How can an antibody grip a patch that mixes exposed aromatic rings with charges of both signs? That is the problem posed by this site on the RRM domain of human heterogeneous nuclear ribonucleoprotein H2.

Target sequence: FVVKVRGLPWSCSADEVMRFFSDCKIQNGTSGIRFIYTREGRPSGEAFVELESEEEVKLALKKDRETMGHRYVEVFKSNS

Starting antibody Fv: VH: EVQLVESGGGLVQPGRSLRLSCTASGFTLSDAIMDWVRQAPGKGLEWVAEIDYKDGGLHTEYAESVKGRFTISRDDSKSIVYLQMNSLRTEDTALYYCTRIQFKPNPLGTDVFMGVWGKGTTVTVSS VL: DIQMTQSPSSVSASVGDRVTITCRASNSVGSNVNWYQQKPGKAPKLLIYKASNLQSGVPSRFSGSGSGTDFTLTISSLQPEDFASYFCQQVWHYPFTFGGGTKVEME

This is the structural model for those sequences.
Amino acid sequence: FVVKVRGLPWSCSADEVMRFFSDCKIQNGTSGIRFIYTREGRPSGEAFVELESEEEVKLALKKDRETMGHRYVEVFKSNS
Amino acid sequence: EVQLVESGGGLVQPGRSLRLSCTASGFTLSDAIMDWVRQAPGKGLEWVAEIDYKDGGLHTEYAESVKGRFTISRDDSKSIVYLQMNSLRTEDTALYYCTRIQFKPNPLGTDVFMGVWGKGTTVTVSS
Amino acid sequence: DIQMTQSPSSVSASVGDRVTITCRASNSVGSNVNWYQQKPGKAPKLLIYKASNLQSGVPSRFSGSGSGTDFTLTISSLQPEDFASYFCQQVWHYPFTFGGGTKVEME
Repeated sequence: FVVKVRGLPWSCSADEVMRFFSDCKIQNGTSGIRFIYTREGRPSGEAFVELESEEEVKLALKKDRETMGHRYVEVFKSNS
Repeated sequence: EVQLVESGGGLVQPGRSLRLSCTASGFTLSDAIMDWVRQAPGKGLEWVAEIDYKDGGLHTEYAESVKGRFTISRDDSKSIVYLQMNSLRTEDTALYYCTRIQFKPNPLGTDVFMGVWGKGTTVTVSS
Repeated sequence: DIQMTQSPSSVSASVGDRVTITCRASNSVGSNVNWYQQKPGKAPKLLIYKASNLQSGVPSRFSGSGSGTDFTLTISSLQPEDFASYFCQQVWHYPFTFGGGTKVEME
């Protein structure tokens, strides 16, 4: 059960993602968060977040377009 | 050896324009995110502007104090970053540094810092 | 904008002294604070990144701590080459603001 997050600050940490999703149960805590990097090695501003259930996915999707730092964060369901 | 060399500073009157250049060597500029930071005489550091790399969409960010007057740009084929400064004011008087943003990924996120700095070029805006 | 309030603005110290410099962010920045050293007539040099990580080649007498809004740079035993200005910077939210600086001077 995975969502994709987009628009993260470059310096974003797993703890900051955990706080953004504080109402959701992330599978294995910070280990359920996987940051995505460009081929040049910089943060893409995206991450995958593994949730414990489909119900948690529904809760996470409600966070779509809430802010973290200076940007709106997008949250959408992922098939992988 | 990684180096940044700024040029194009000088004495100009208020309301005039000036273009700064930052020549990069020892690394591939097209893969880098580049910033300008300035330091007024006897004062602290002020972040001015940033330009993302070409494949990152060439996003730019500006300090509010320079927005609309300054433009950061890049020519990756020449390994040069520019700062076009229009409508200069006396408060723009400073030493202007070019700097490269660096990333250090780790399992819990990414560390972000300014790891490479030039020596700066001086801009004096005075009548 | 996130304001970085750095204190003290200056300190007079002797070789061997412990020097502590603080930086307070107006909003939480997590651990996204860097520290730079600037010697007279020179460009800034990175000392500490992500609040507490020592940059390669920086002596172990330098350390950093803090998270959220309150951050500290400590020099455990001041050396002659450490008389310089020091700046914190947050890298969480544009603009990436610096503290006002702390000048460490010989007593």

All structures and outcomes here are computed predictions, untested by experiment. Binder residues are marked HC (heavy chain) or LC (light chain), and unmarked residues belong to the target. Numbering is sequential along each chain.

## Variant 1

Would you expect LC Y94D to help this binder engage the target?

Result: Yes, it is predicted to help, and the swap is kept. In CDR-L3, LC Tyr94 only grazes Trp10. The aspartate instead brushes Arg71, while LC Phe96 settles against Trp10. An acid probably suits the nearby positive charge better than a bulky ring does.

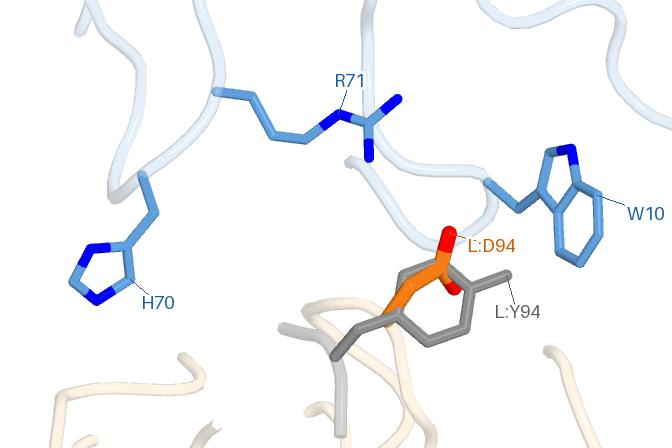
LC Y94D near Trp10, His70 and Arg71, with the old side chain gray, the new one orange and target residues blue. Throughout, dashed lines are the polar contacts of just the one model drawn; a bond that most other predictions lack is treated as absent in the text.

## Variant 2

How does predicted affinity change with HC Y53N + LC H93G?

Result: Predicted affinity rises, and both swaps carry forward. In CDR-H2, HC Tyr53's backbone hydrogen bond to Arg42 gives way to a hydrogen bond from HC Asn53 to Glu40. LC Gly93 surrenders most of the histidine's packing against His70. Either swap could be responsible for the gain.

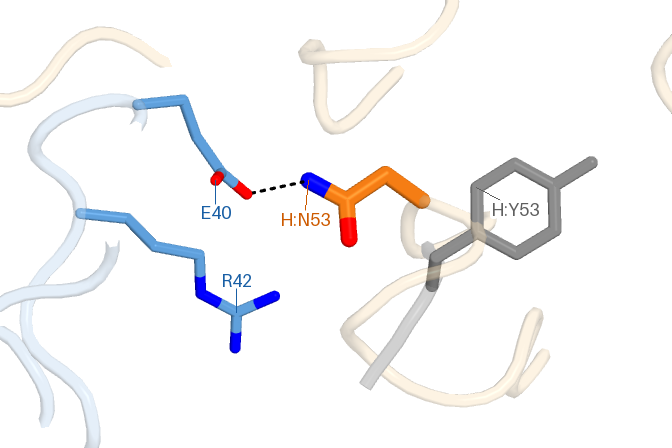
HC Y53N beside Glu40 and Arg42.

## Variant 3

In which direction, if any, does HC D55R + HC F103M move binding?

Result: Sharply downward, in the prediction. HC Arg55 turns a like-charge encounter with Glu40 into a salt bridge, but HC Asp31 and HC Asn53 lose contacts with that glutamate. In CDR-H3, HC Met103 keeps the phenylalanine's packing against Trp10 and Pro43 but not Arg42. The losses apparently outweigh the new bridge.

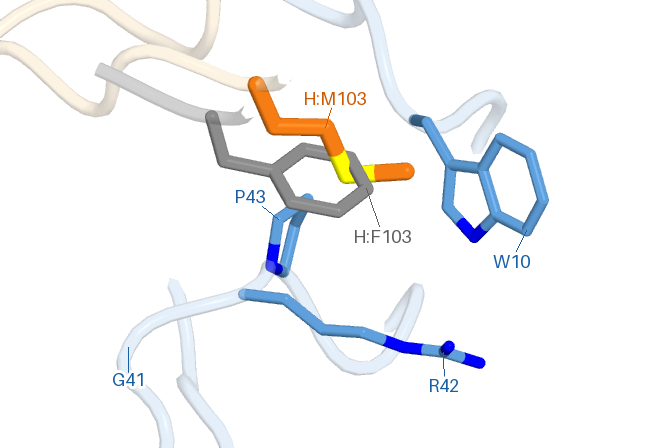
HC F103M beside Trp10, Arg42 and Pro43.

## Variant 4

Does LC W92F compromise recognition of the target?

Result: No, modelled recognition is about the same. Like the tryptophan, LC Phe92 lies against Pro9, Glu16 and Met68, though it exchanges Cys12 for Gly69. A smaller aromatic ring seems sufficient, but the best design so far retains tryptophan.

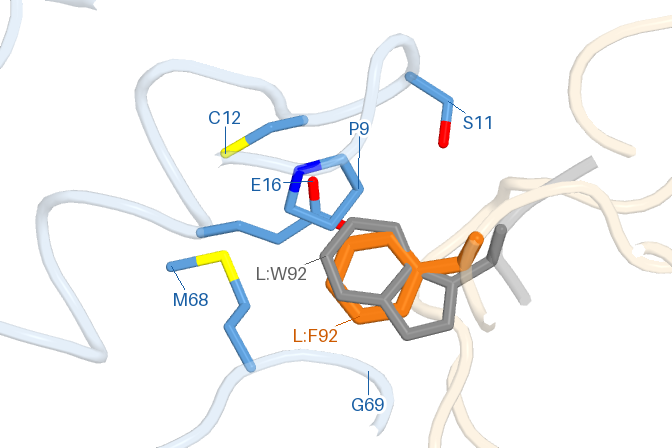
LC W92F among Pro9, Cys12, Glu16, Met68 and Gly69.

## Variant 5

Is LC W92F + LC D94S worth pursuing for binding?

Result: Not for predicted binding, which is essentially unchanged, so neither swap is kept. The phenylalanine sits as it does in variant 4. In the best design so far, LC Asp94 makes a salt bridge with Arg71 and a backbone hydrogen bond to His70. Serine substitutes a hydrogen bond to Arg71, which may compensate.

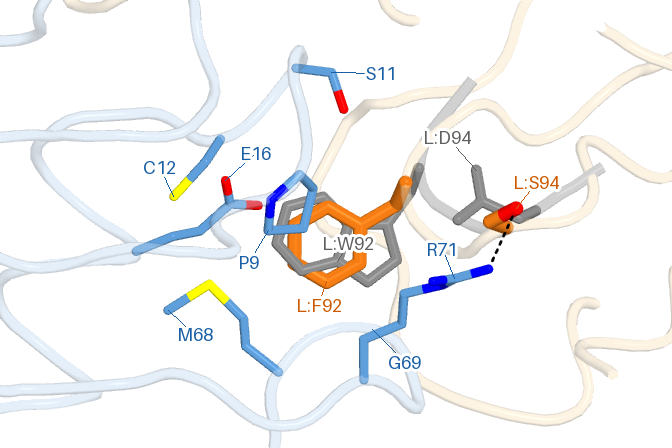
LC W92F + LC D94S with Pro9, Glu16, Met68 and Arg71.

## Variant 6

Would you expect HC N53R to help engagement?

Result: No, it is expected to hinder it. The arginine replaces a hydrogen bond to Glu40 with a salt bridge, but it also brings positive charge close to Arg42, whose bridge to HC Asp52 disappears. Attracting one target charge seems to come at its neighbor's expense.

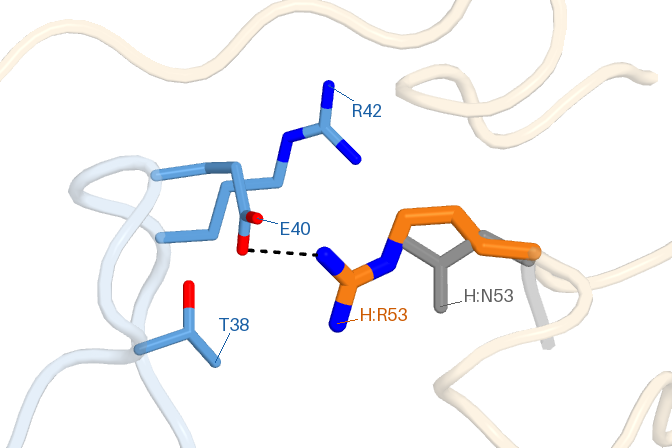
HC N53R near Glu40 and Arg42.

## Variant 7

Which way, if at all, does binding shift with LC D94T?

Result: Predicted binding deteriorates greatly. Threonine loses the aspartate's links to Arg71 and His70 and finds no lasting partner. Since serine is tolerated in variant 5, lost charge is unlikely to be the whole explanation. Threonine's branched shape may keep its hydroxyl from reaching Arg71.

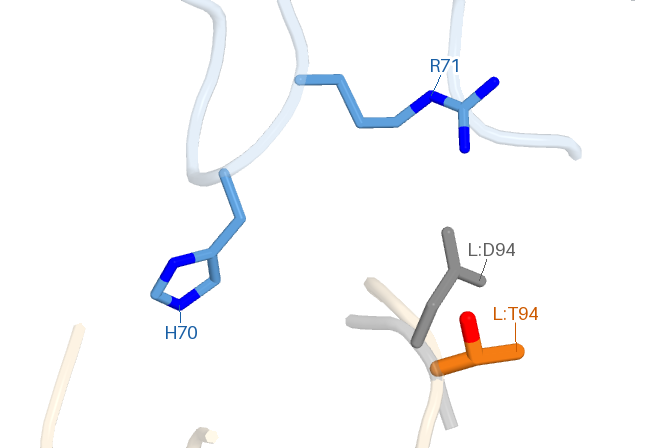
LC D94T beside His70 and Arg71.

## Variant 8

Does LC D94W compromise recognition?

Result: Yes, predicted recognition suffers. Tryptophan merely skims His70 and Arg71, where aspartate makes a backbone hydrogen bond and a salt bridge. Bulk appears to be a poor substitute for polar pairing here.

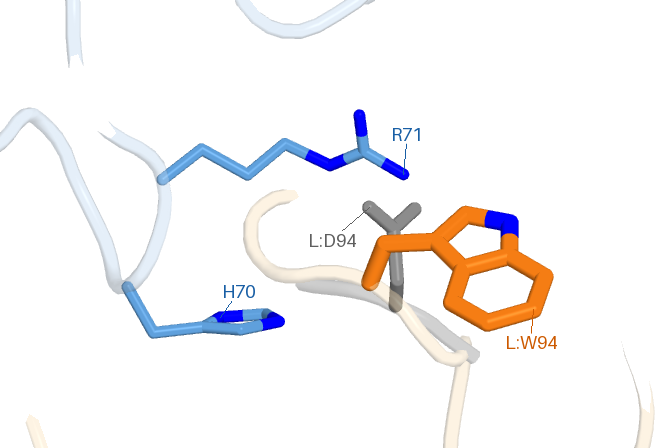
LC D94W next to His70 and Arg71.

## Variant 9

Is HC F103L + HC L108F worth pursuing?

Result: No, it is predicted to bind worse. HC Phe108 preserves the leucine's main-chain hydrogen bond with Ala14. HC Leu103 still meets Trp10 and Pro43 but loses Arg42, as does HC Ile33. This echoes variant 3 and suggests that a flat ring supports the arginine, although neither variant isolates the HC Phe103 swap.

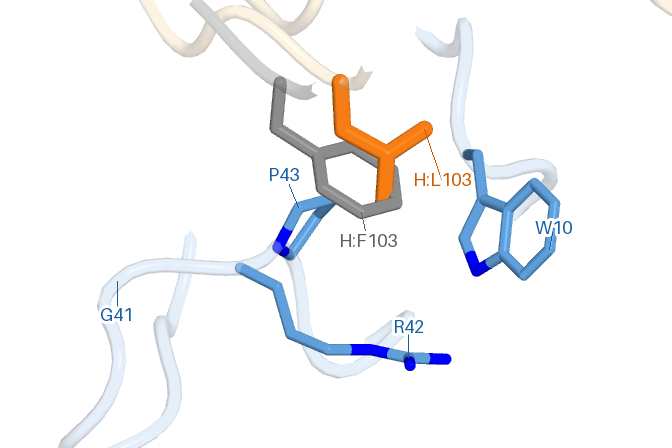
HC F103L with Trp10, Arg42 and Pro43.

## Variant 10

What happens to predicted affinity with HC D52L + HC V112T?

Result: Predicted affinity falls. HC Leu52 gains packing against Trp10 but forfeits the salt bridge with Arg42. In CDR-H3, HC Thr112 hydrogen-bonds to Ser11 in place of valine's packing against Trp10 and Ser11. Either exchange could account for the decline.

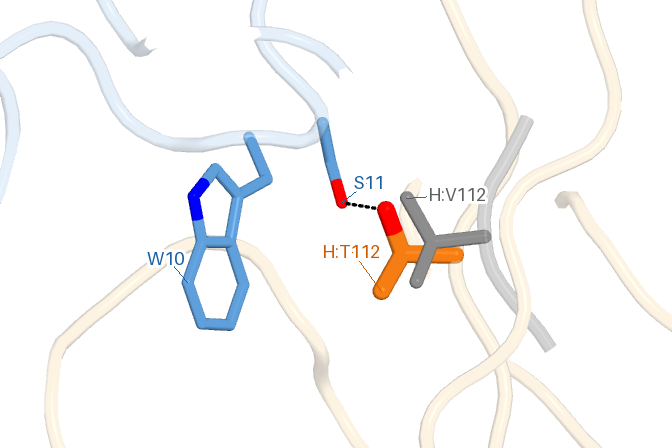
HC V112T beside Trp10 and Ser11.

## Variant 11

Would you expect LC V29R to help the binder engage?

Result: No, modelled engagement weakens. Neither residue at this CDR-L1 position stays in contact with the target, so direct contacts do not explain the outcome. CDR-H3 loses packing and hydrogen bonds to Tyr37, possibly through an indirect effect.

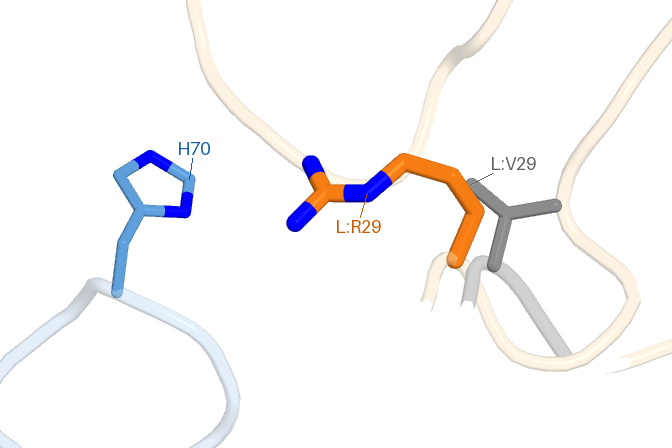
LC V29R shown with His70.

## Variant 12

How does predicted affinity respond to LC G30S?

Result: Predicted affinity rises, and the swap joins the best design so far. In CDR-L1, glycine scarcely reaches Glu16, whereas serine rests against this helix residue and hydrogen-bonds to it. LC Asn32 also gains a hydrogen bond to Ser11. A small donor facing the carboxylate plausibly outweighs some lost CDR-H3 contact with Tyr37.

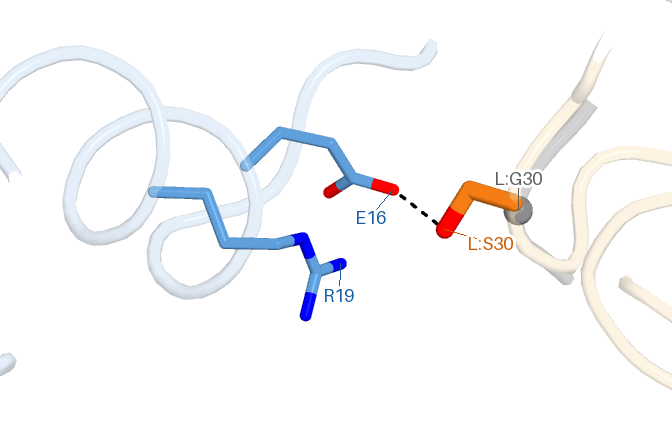
LC G30S near Glu16 and Arg19.

## Variant 13

In which direction, if any, does HC V112E shift binding?

Result: Predicted binding drops steeply. HC Val112 nestles against Trp10 and Ser11, but the glutamate variant cannot be placed reliably on the target, so its contacts are unknown. Burying a charge beside the tryptophan ring is a likely penalty.

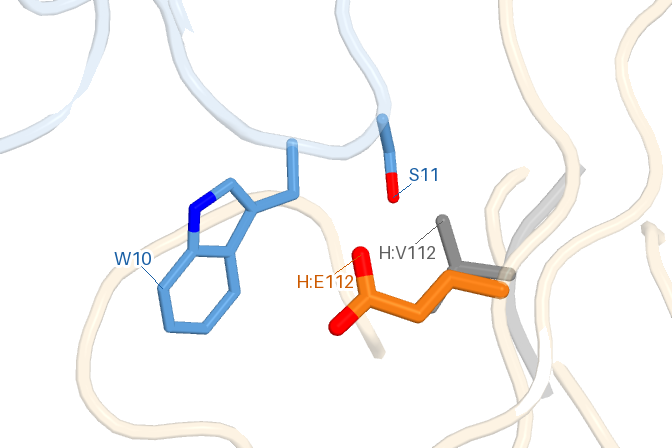
HC V112E with Trp10 and Ser11.

## Variant 14

Does HC I33E + HC G109N compromise recognition?

Result: Yes, predicted recognition is severely compromised. Before the swaps, HC Ile33 in CDR-H1 presses against Trp10 and Arg42, while HC Gly109 lightly touches Cys12, Ser13, Phe35 and Tyr37. Afterward, no trustworthy bound arrangement emerges. Charge at a hydrophobic contact or crowding at the glycine could be to blame.

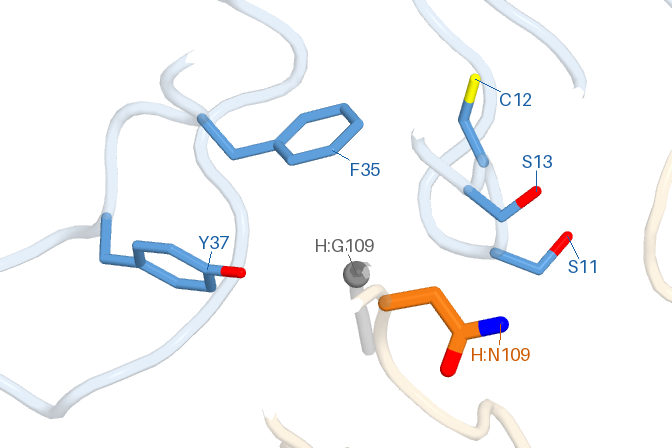
HC G109N among Cys12, Ser13, Phe35 and Tyr37.

## Variant 15

Is HC L108M + LC N27S worth pursuing for binding?

Result: Predicted binding hardly moves, so the pair is not kept. Methionine preserves leucine's backbone bond to Ala14 and its packing against Ala14 and Thr30, and also reaches Asp15. LC Ser27 hydrogen-bonds to His70, which the asparagine only brushes. Added contacts do not guarantee a better design.

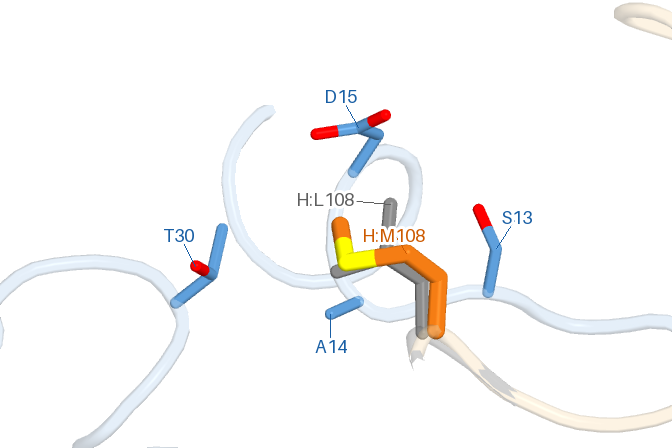
HC L108M beside Ala14, Asp15 and Thr30.

## What the target wants

The best design overall carries HC Y53N + LC G30S + LC H93G + LC Y94D. It is predicted to bind far better than the start, with a confidently modelled interface.

Final sequence: VH: EVQLVESGGGLVQPGRSLRLSCTASGFTLSDAIMDWVRQAPGKGLEWVAEIDNKDGGLHTEYAESVKGRFTISRDDSKSIVYLQMNSLRTEDTALYYCTRIQFKPNPLGTDVFMGVWGKGTTVTVSS VL: DIQMTQSPSSVSASVGDRVTITCRASNSVSSNVNWYQQKPGKAPKLLIYKASNLQSGVPSRFSGSGSGTDFTLTISSLQPEDFASYFCQQVWGDPFTFGGGTKVEME

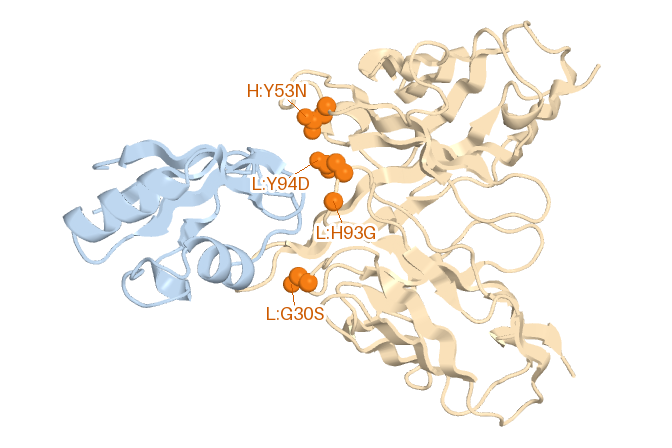
The final complex, with the target pale blue, the binder pale orange and side chains that differ from the start as orange spheres.

The predictions favor hydrophobic packing around Trp10, supplied by HC Ile33, HC Val112, HC Phe103 and LC Phe96. They accept either tryptophan or phenylalanine at LC 92, against Pro9 and Met68. HC 108 holds Ala14 through its backbone, and leucine or methionine appears suitable there.

Around this core, they favor matched polar partners: HC Asp52 for Arg42, LC Asp94 for Arg71 and LC Ser30 for Glu16. Neutral HC Asn53, facing Glu40, is favored in combination with LC Gly93.

They disfavor glutamate in the Trp10 cluster, positive charge beside Arg42, arginine at LC 29, and threonine or large rings at LC 94. Replacing HC Phe103 or HC Gly109 also looks risky, though that evidence comes only from paired swaps.